# Reading a minibinder interface with a SnoaL-like protein

The target was a bacterial SnoaL-like domain-containing protein. Its site combined a hydrophobic patch, a helix ending in basic residues, and strands bearing both nonpolar and polar side chains.

Target sequence: MILFKNTFMKNQEVIDKFFDFYKRRDFEGMKQVVSENIVWYFLGDNKVAGIKKGLLEVIQFFDGMGAIMSQSKPTVEKLIVAEKDNYLIECQHIKTNRPDGINVDHHVAVLWTIEGGKIVSGRHFFADPVAVSRYFNAVGG

Starting minibinder, 65 residues: GVLSPEEEKEEREKEDLINQILDIMFAGKDLSFDAFVFASYENRTRLQKMSKEELEALLRKLRAQ

A model of the two together, with the target as the first chain:
């Protein structure tokens, strides 16, 4: 059986291209590396939680997260990146440093799934989903 | 839109300056995905508040490093 691996970019390269296009607000570029049927899972009992469907909803989700977190003096430490086949997972330590004491300090894993050189899904896993929900329900209104 | 040709040109020039500045700021960095999202939003928001002249000065400063 012949696999199609020689026609696709590496997982990390696809993700890197997406973030370069996202940084530039290059929506046509993002469509080259993101499936029109992309699904992003950010689950939990909080204001930002949900299943995001399609590129526009995913961009709005990232923008909303940026707006909230930029006010919280965050530190994010990349702990490990691992890949197998069409999957890439990144584990992170995220800590906020708001002076009002409304903060979170936890570990997150993000699973990326790539097919045919395009991102088809993302999924956040939280070490402490209760703390995450408490934080997002208290900040950003 | 009702922007004049001169206003449209200035907006395109500012956007180009902003993207050049962001490219330098992010160059060679090994950021986690969430850190990239947070930094991208924060820096773009700050740069969008600057005048074209301020952006030009910042770009010159960054290129001199």
């Amino acid at each position: 059986m012949i696999l199609f691996k020689n026609t696709f970019m590496k997982n990390q390269e696809v993700i890197d291209k997406f973030f370069d296009f996202y940084k530039r607000r290059d929506f046509e570029g993002m469509k080259q590396v993101v499936s029109e049927n992309i699904v992003w899972y950010f689950l939990g009992d909080n204001k930002v939680a949900g299943i995001k469907k399609g590129l526009l909803e995913v961009i709005q989700f990232f923008d909303g997260m940026g707006a909230i977190m930029s006010q919280s003096k965050p530190t994010v430490e990349k702990l490990i990146v691992a890949e197998k086949d069409n999957y890439l997972i990144e584990c992170q330590h995220i800590k906020t440093n708001r002076p009002d004491g409304i903060n979170v300090d936890h570990h997150v894993a993000v699973l990326w799934t790539i097919e045919g050189g395009k991102i088809v899904s993302g999924r956040h896993f939280f070490a402490d989903p209760v703390a995450v929900s408490r934080y997002f329900n208290a900040v950003g209104g | 839109g009702v922007l004049s040709p001169e206003e449209e040109k200035e907006e395109r020039e500012k956007e180009d300056l902003i993207n050049q500045i962001l490219d330098i700021m992010f160059a060679g960095k090994d950021l986690s995905f969430d850190a990239f999202v947070f930094a991208s939003y924060e820096n773009r928001t700050r740069l969008q508040k600057m005048s074209k002249e301020e952006l030009e000065a910042l770009l010159r400063k960054l290129r001199a490093q």

The binder's first helix lay against target K23 and R24, and the following loop reached target K78 and Q92. Its second helix covered the hydrophobic patch, including target F19, F62, M65 and V76.

All structures and binding effects here came from computation, not experiment. Each mutant carried one replacement in the binder and was compared with the reference, the best design up to that point.

## 1. Y41Q

Y41Q, in the second helix, was predicted to diminish binding. Tyrosine had rested against target G66 and A67. Glutamine formed hydrogen bonds with target Y22 and D63 but lost A67, suggesting that new polar contacts could not make up for a flat ring lying over small residues.

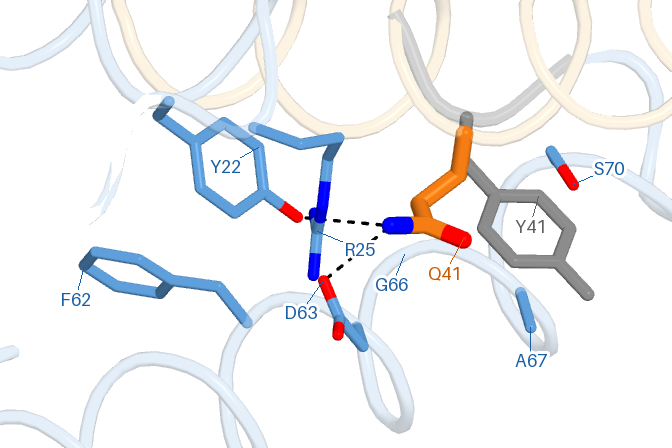
Y41Q near target Y22, D63, G66 and A67, with the old side chain gray, the new one orange and target residues blue. Dashes in these pictures mark polar contacts in a single prediction; the text goes by what most predictions agree on, which may be fewer bonds.

## 2. D23H

Computed binding went down sharply with D23H in the first helix. Aspartate had formed salt bridges with target K23 and R24, despite the nearby negative charge of target D20. The mutant could not be placed reliably, so its contacts were unknown, although losing the charge was a plausible cause.

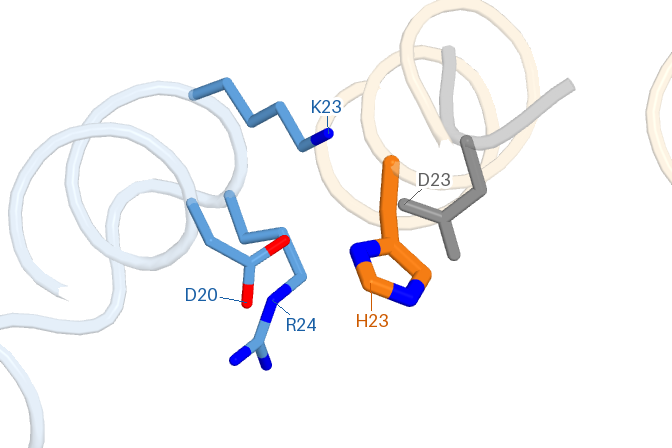
D23H beside target D20, K23 and R24.

## 3. D23N

At the same position, D23N was expected to reduce affinity. Asparagine, similar in shape to aspartate but neutral, traded the salt bridges for a hydrogen bond to target K23. Attraction to the basic pair apparently mattered more than relief from repulsion by target D20.

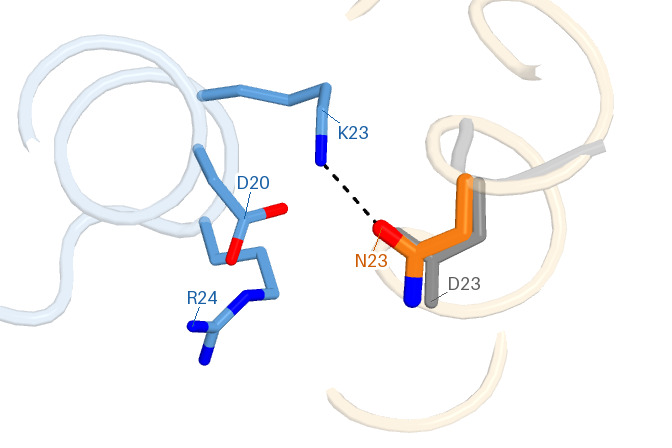
D23N with target D20, K23 and R24.

## 4. S40V

The second-helix replacement S40V was predicted to boost binding. Serine had only grazed target Y22 and K23, whereas valine settled against both, probably giving the aromatic ring and the lysine's hydrocarbon stem a better nonpolar partner. Binder E42 lost contact with target S70, but the mutant still became the reference.

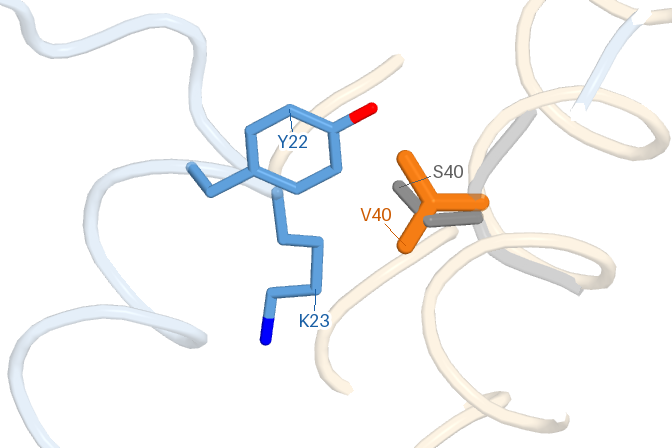
S40V next to target Y22 and K23.

## 5. S32G

In the loop, S32G was predicted to be harmful. Serine had leaned on target K78 and Q92, which glycine hardly reached, and binder F38 lost contact with target M65. Removing the side chain may have both reduced packing and made the loop too flexible.

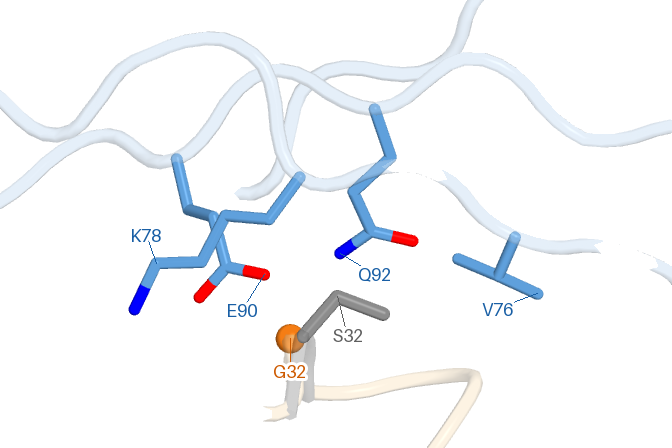
S32G among target V76, K78, E90 and Q92.

## 6. D23Q

With D23Q in the first helix, computed binding went down. Like asparagine, glutamine offered a hydrogen bond to target K23 in place of the salt bridges. Binder S32 gained hydrogen bonds to target E90 and Q92 without offsetting the loss, again pointing to the value of a negative charge at position 23.

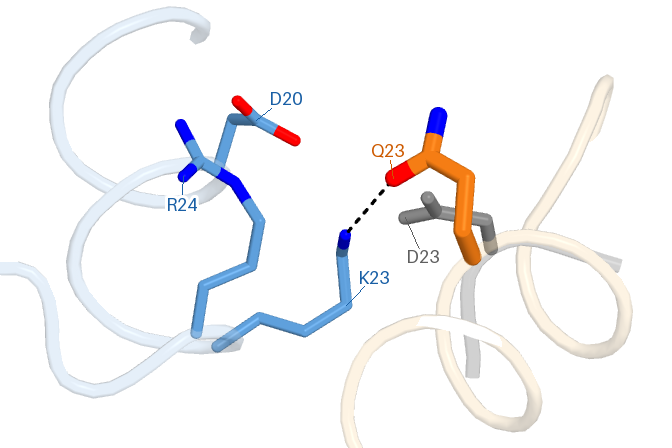
D23Q alongside target D20, K23 and R24.

## 7. S32A

The loop replacement S32A was predicted to be harmless, with binding about unchanged. Alanine kept serine's contacts with target K78 and Q92 and added V76. Set beside glycine, this suggested that a small side chain was enough in this reference. Serine was retained.

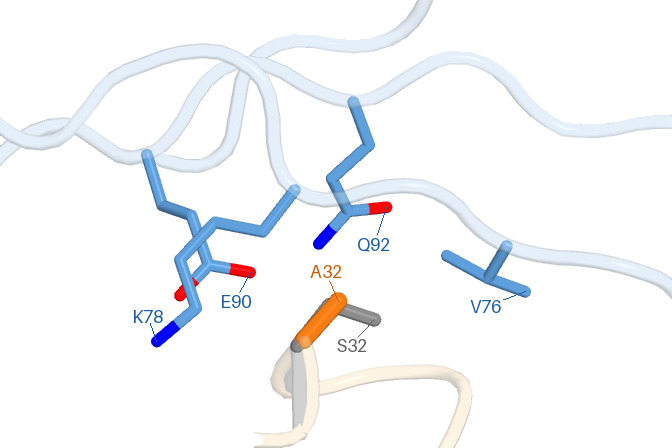
S32A near target V76, K78 and Q92.

## 8. D30H

D30H, also in the loop, was expected to reduce affinity greatly. Aspartate had formed a salt bridge with target K78, while histidine made only glancing contact. Being mostly uncharged at neutral pH, histidine probably could not hold the loop against this lysine.

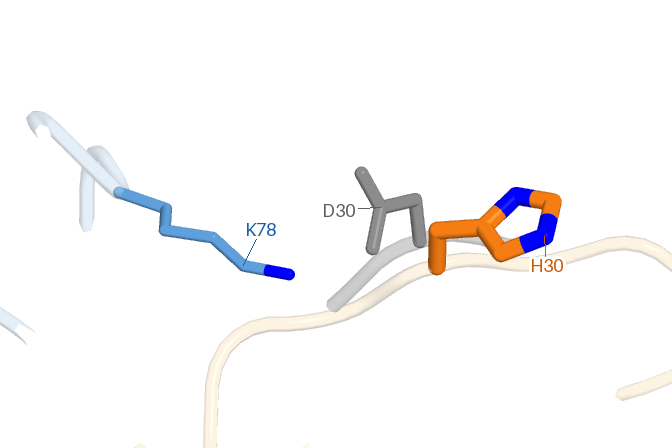
D30H beside target K78.

## 9. D34S

Near the start of the second helix, D34S was expected to enhance affinity. In the reference, aspartate lay against target Q92 and I94, whereas serine touched V76 and hydrogen-bonded to Q92. Binder S32 also exchanged its contact with target K78 for one with V76 and gained hydrogen bonds to E90 and Q92. The smaller, neutral residue may have let this segment sit better on the strands. The mutant, carrying S40V and D34S, became the reference.

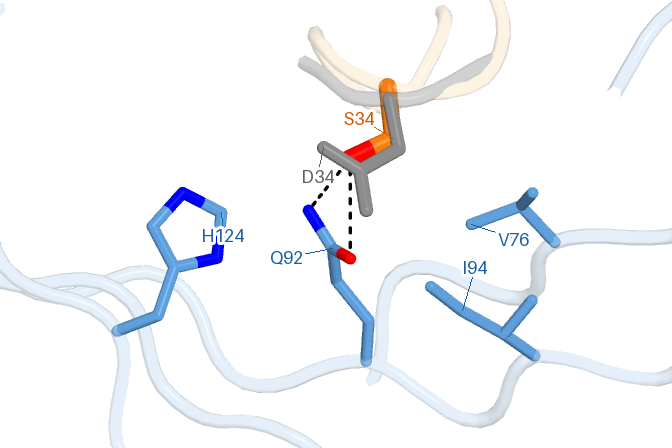
D34S with target V76, Q92 and I94.

## 10. S32T

S32T was predicted to be very harmful. Threonine kept the loop's hydrogen bond to target Q92 but lost the one to E90. Binder F33 shifted toward target W40 and F62, while binder V37 and F38 lost target F19 and M65, respectively. One added methyl group on a branched side chain seemed enough to disturb the neighboring helix.

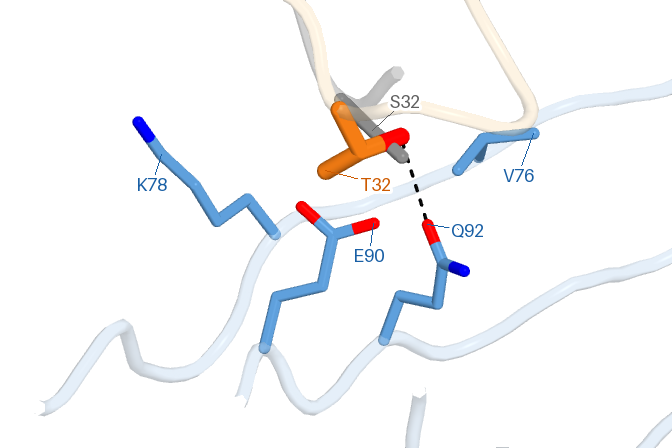
S32T among target V76, K78, E90 and Q92.

## 11. F38A

Computed binding fell with F38A in the second helix. Phenylalanine had contacted target M65, M69, P74 and V76, but alanine reached only M69 and S70. The hydrogen bonds from binder S32 and the F33 backbone to the strands also disappeared. A methyl group was probably too small to fill this hydrophobic space.

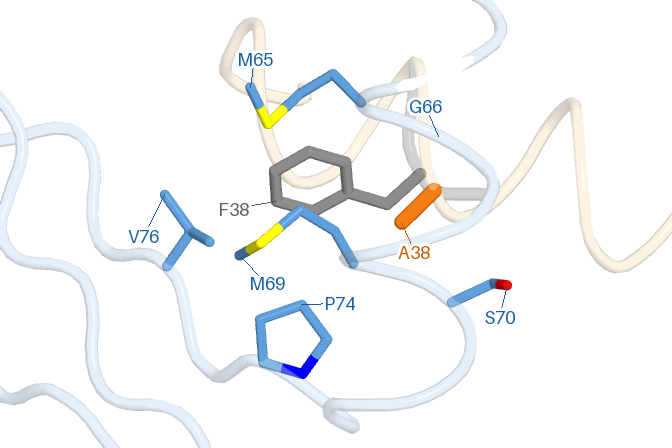
F38A near target M65, M69, S70, P74 and V76.

## 12. Y41F

Y41F left computed binding about the same. Phenylalanine covered target G66 and A67 just as tyrosine had. Together with the glutamine mutant, this implied that the ring mattered and its hydroxyl was dispensable. The reference kept tyrosine.

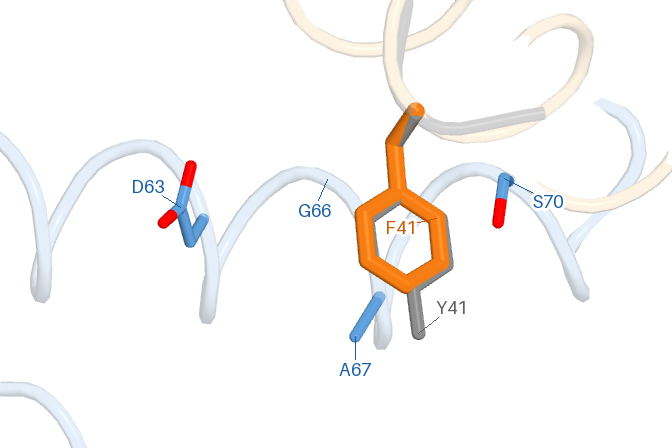
Y41F beside target G66 and A67.

## 13. N19S

In the first helix, N19S was predicted to be harmless but no real gain. Asparagine had touched target R24 and, in this reference, hydrogen-bonded to its backbone. Serine kept the contact without the bond, which therefore seemed to contribute little. Asparagine stayed.

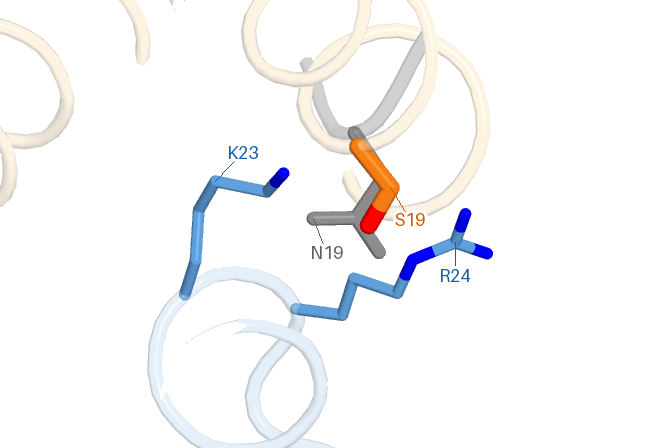
N19S with target K23 and R24.

## 14. F36W

Enlarging a second-helix ring through F36W was predicted to diminish binding. Phenylalanine had spanned target F19 and K23, while tryptophan met only F19. Binder F33 changed partners and binder F38 lost target M65, so the extra bulk may have nudged the helix out of its fit.

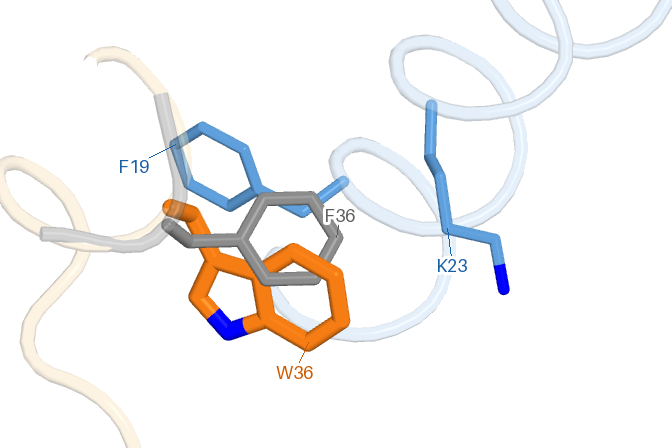
F36W next to target F19 and K23.

## 15. R44Y

R44Y, farther along the second helix, was expected to reduce affinity. Arginine had donated a hydrogen bond to the backbone of target K23 while lying against the similarly charged R25. Tyrosine kept the R25 contact and removed the repulsion but lost the bond, which appeared to matter more.

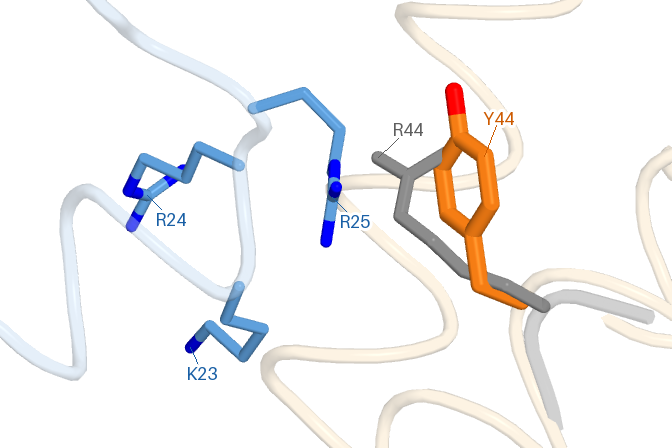
R44Y near target K23, R24 and R25.

## 16. F26Y

The first-helix replacement F26Y was predicted to be harmful. Phenylalanine had pressed against target K23, which tyrosine scarcely touched. Unlike at binder position 41, a hydroxyl seemed to carry a cost here, perhaps by displacing the ring from the lysine's stem.

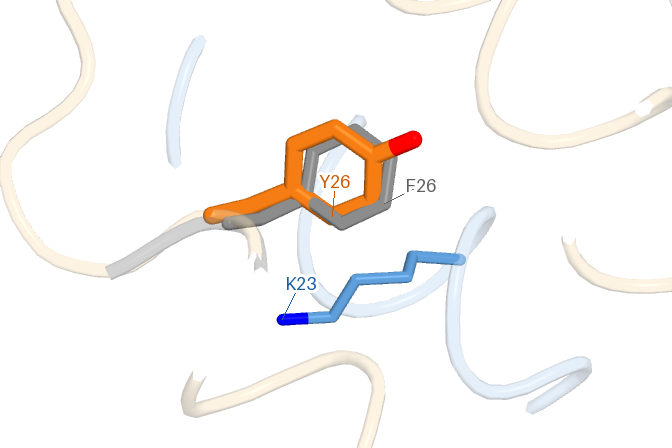
F26Y beside target K23.

## 17. S32R

Computed binding dropped steeply with S32R in the loop. Arginine gained a salt bridge with target E90 and a hydrogen bond to Q12, but brought positive charge close to K78. Serine's hydrogen bonds were lost, as was the bond from the binder F33 backbone to target E90. As with threonine, excess bulk was a likely cause, here compounded by repulsion.

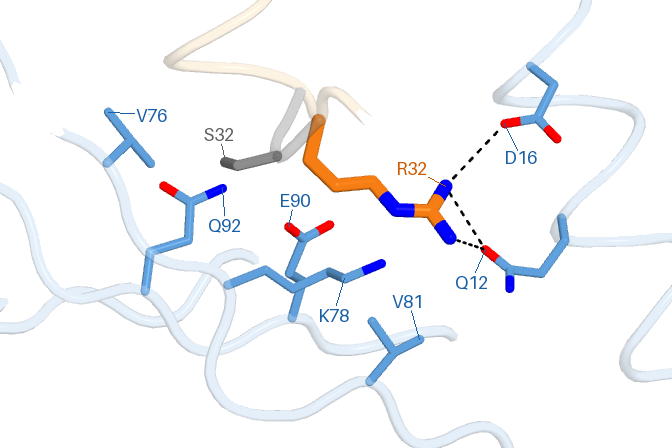
S32R among target Q12, K78, E90 and Q92.

## 18. F38H

F38H in the second helix was predicted to diminish binding. Histidine kept target M69 and P74 and added S70, but lost M65 and V76, as alanine had. Both mutants suggested that this position needed a large, nonpolar side chain.

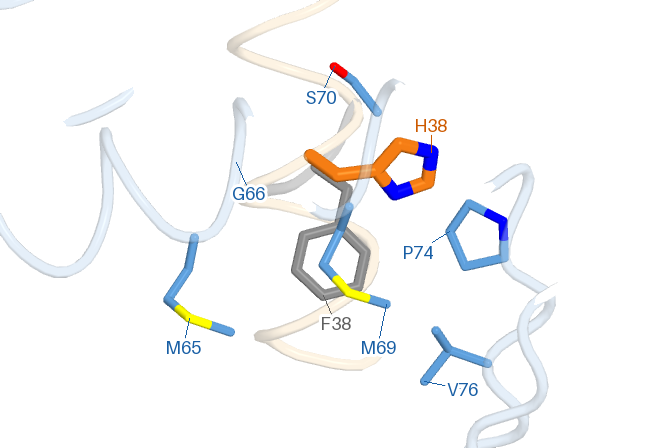
F38H with target M65, M69, S70, P74 and V76.

## The final design and what the target favored

The best design combined D34S and S40V, and its predicted binding was far better than that of the start, with a confidently modelled interface.

Final sequence: GVLSPEEEKEEREKEDLINQILDIMFAGKDLSFSAFVFAVYENRTRLQKMSKEELEALLRKLRAQ

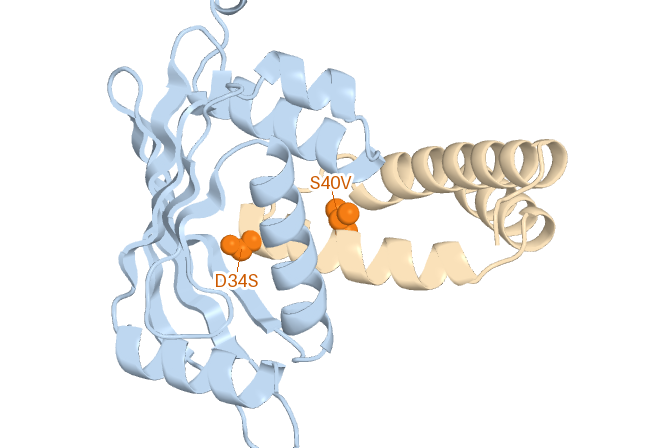
The whole final complex, with the target pale blue, the binder pale orange and the side chains changed by D34S and S40V as orange spheres.

The predictions favored negative charge at binder positions 23 and 30, the first facing target K23 and R24 and the second K78. They also favored nonpolar groups of fitting size: phenylalanine at binder positions 26, 36 and 38, valine at 40, and either tyrosine or phenylalanine at 41. Binder F33 and V37 sat on the hydrophobic patch too, although neither was varied.

Against the target's strands, the predictions preferred small binder residues, with serines at 32 and 34 supplying hydrogen bonds. Alanine was tolerated at 32, but was tested only before D34S. Binder R44's bond to the target backbone seemed worth keeping, whereas that of binder N19 appeared optional.

The predictions argued against neutralizing binder D23 or D30, placing glycine or a branched or long side chain at 32, shrinking the side chain at 38, enlarging the ring at 36, removing the ring at 41, and adding polarity at 26 or 38.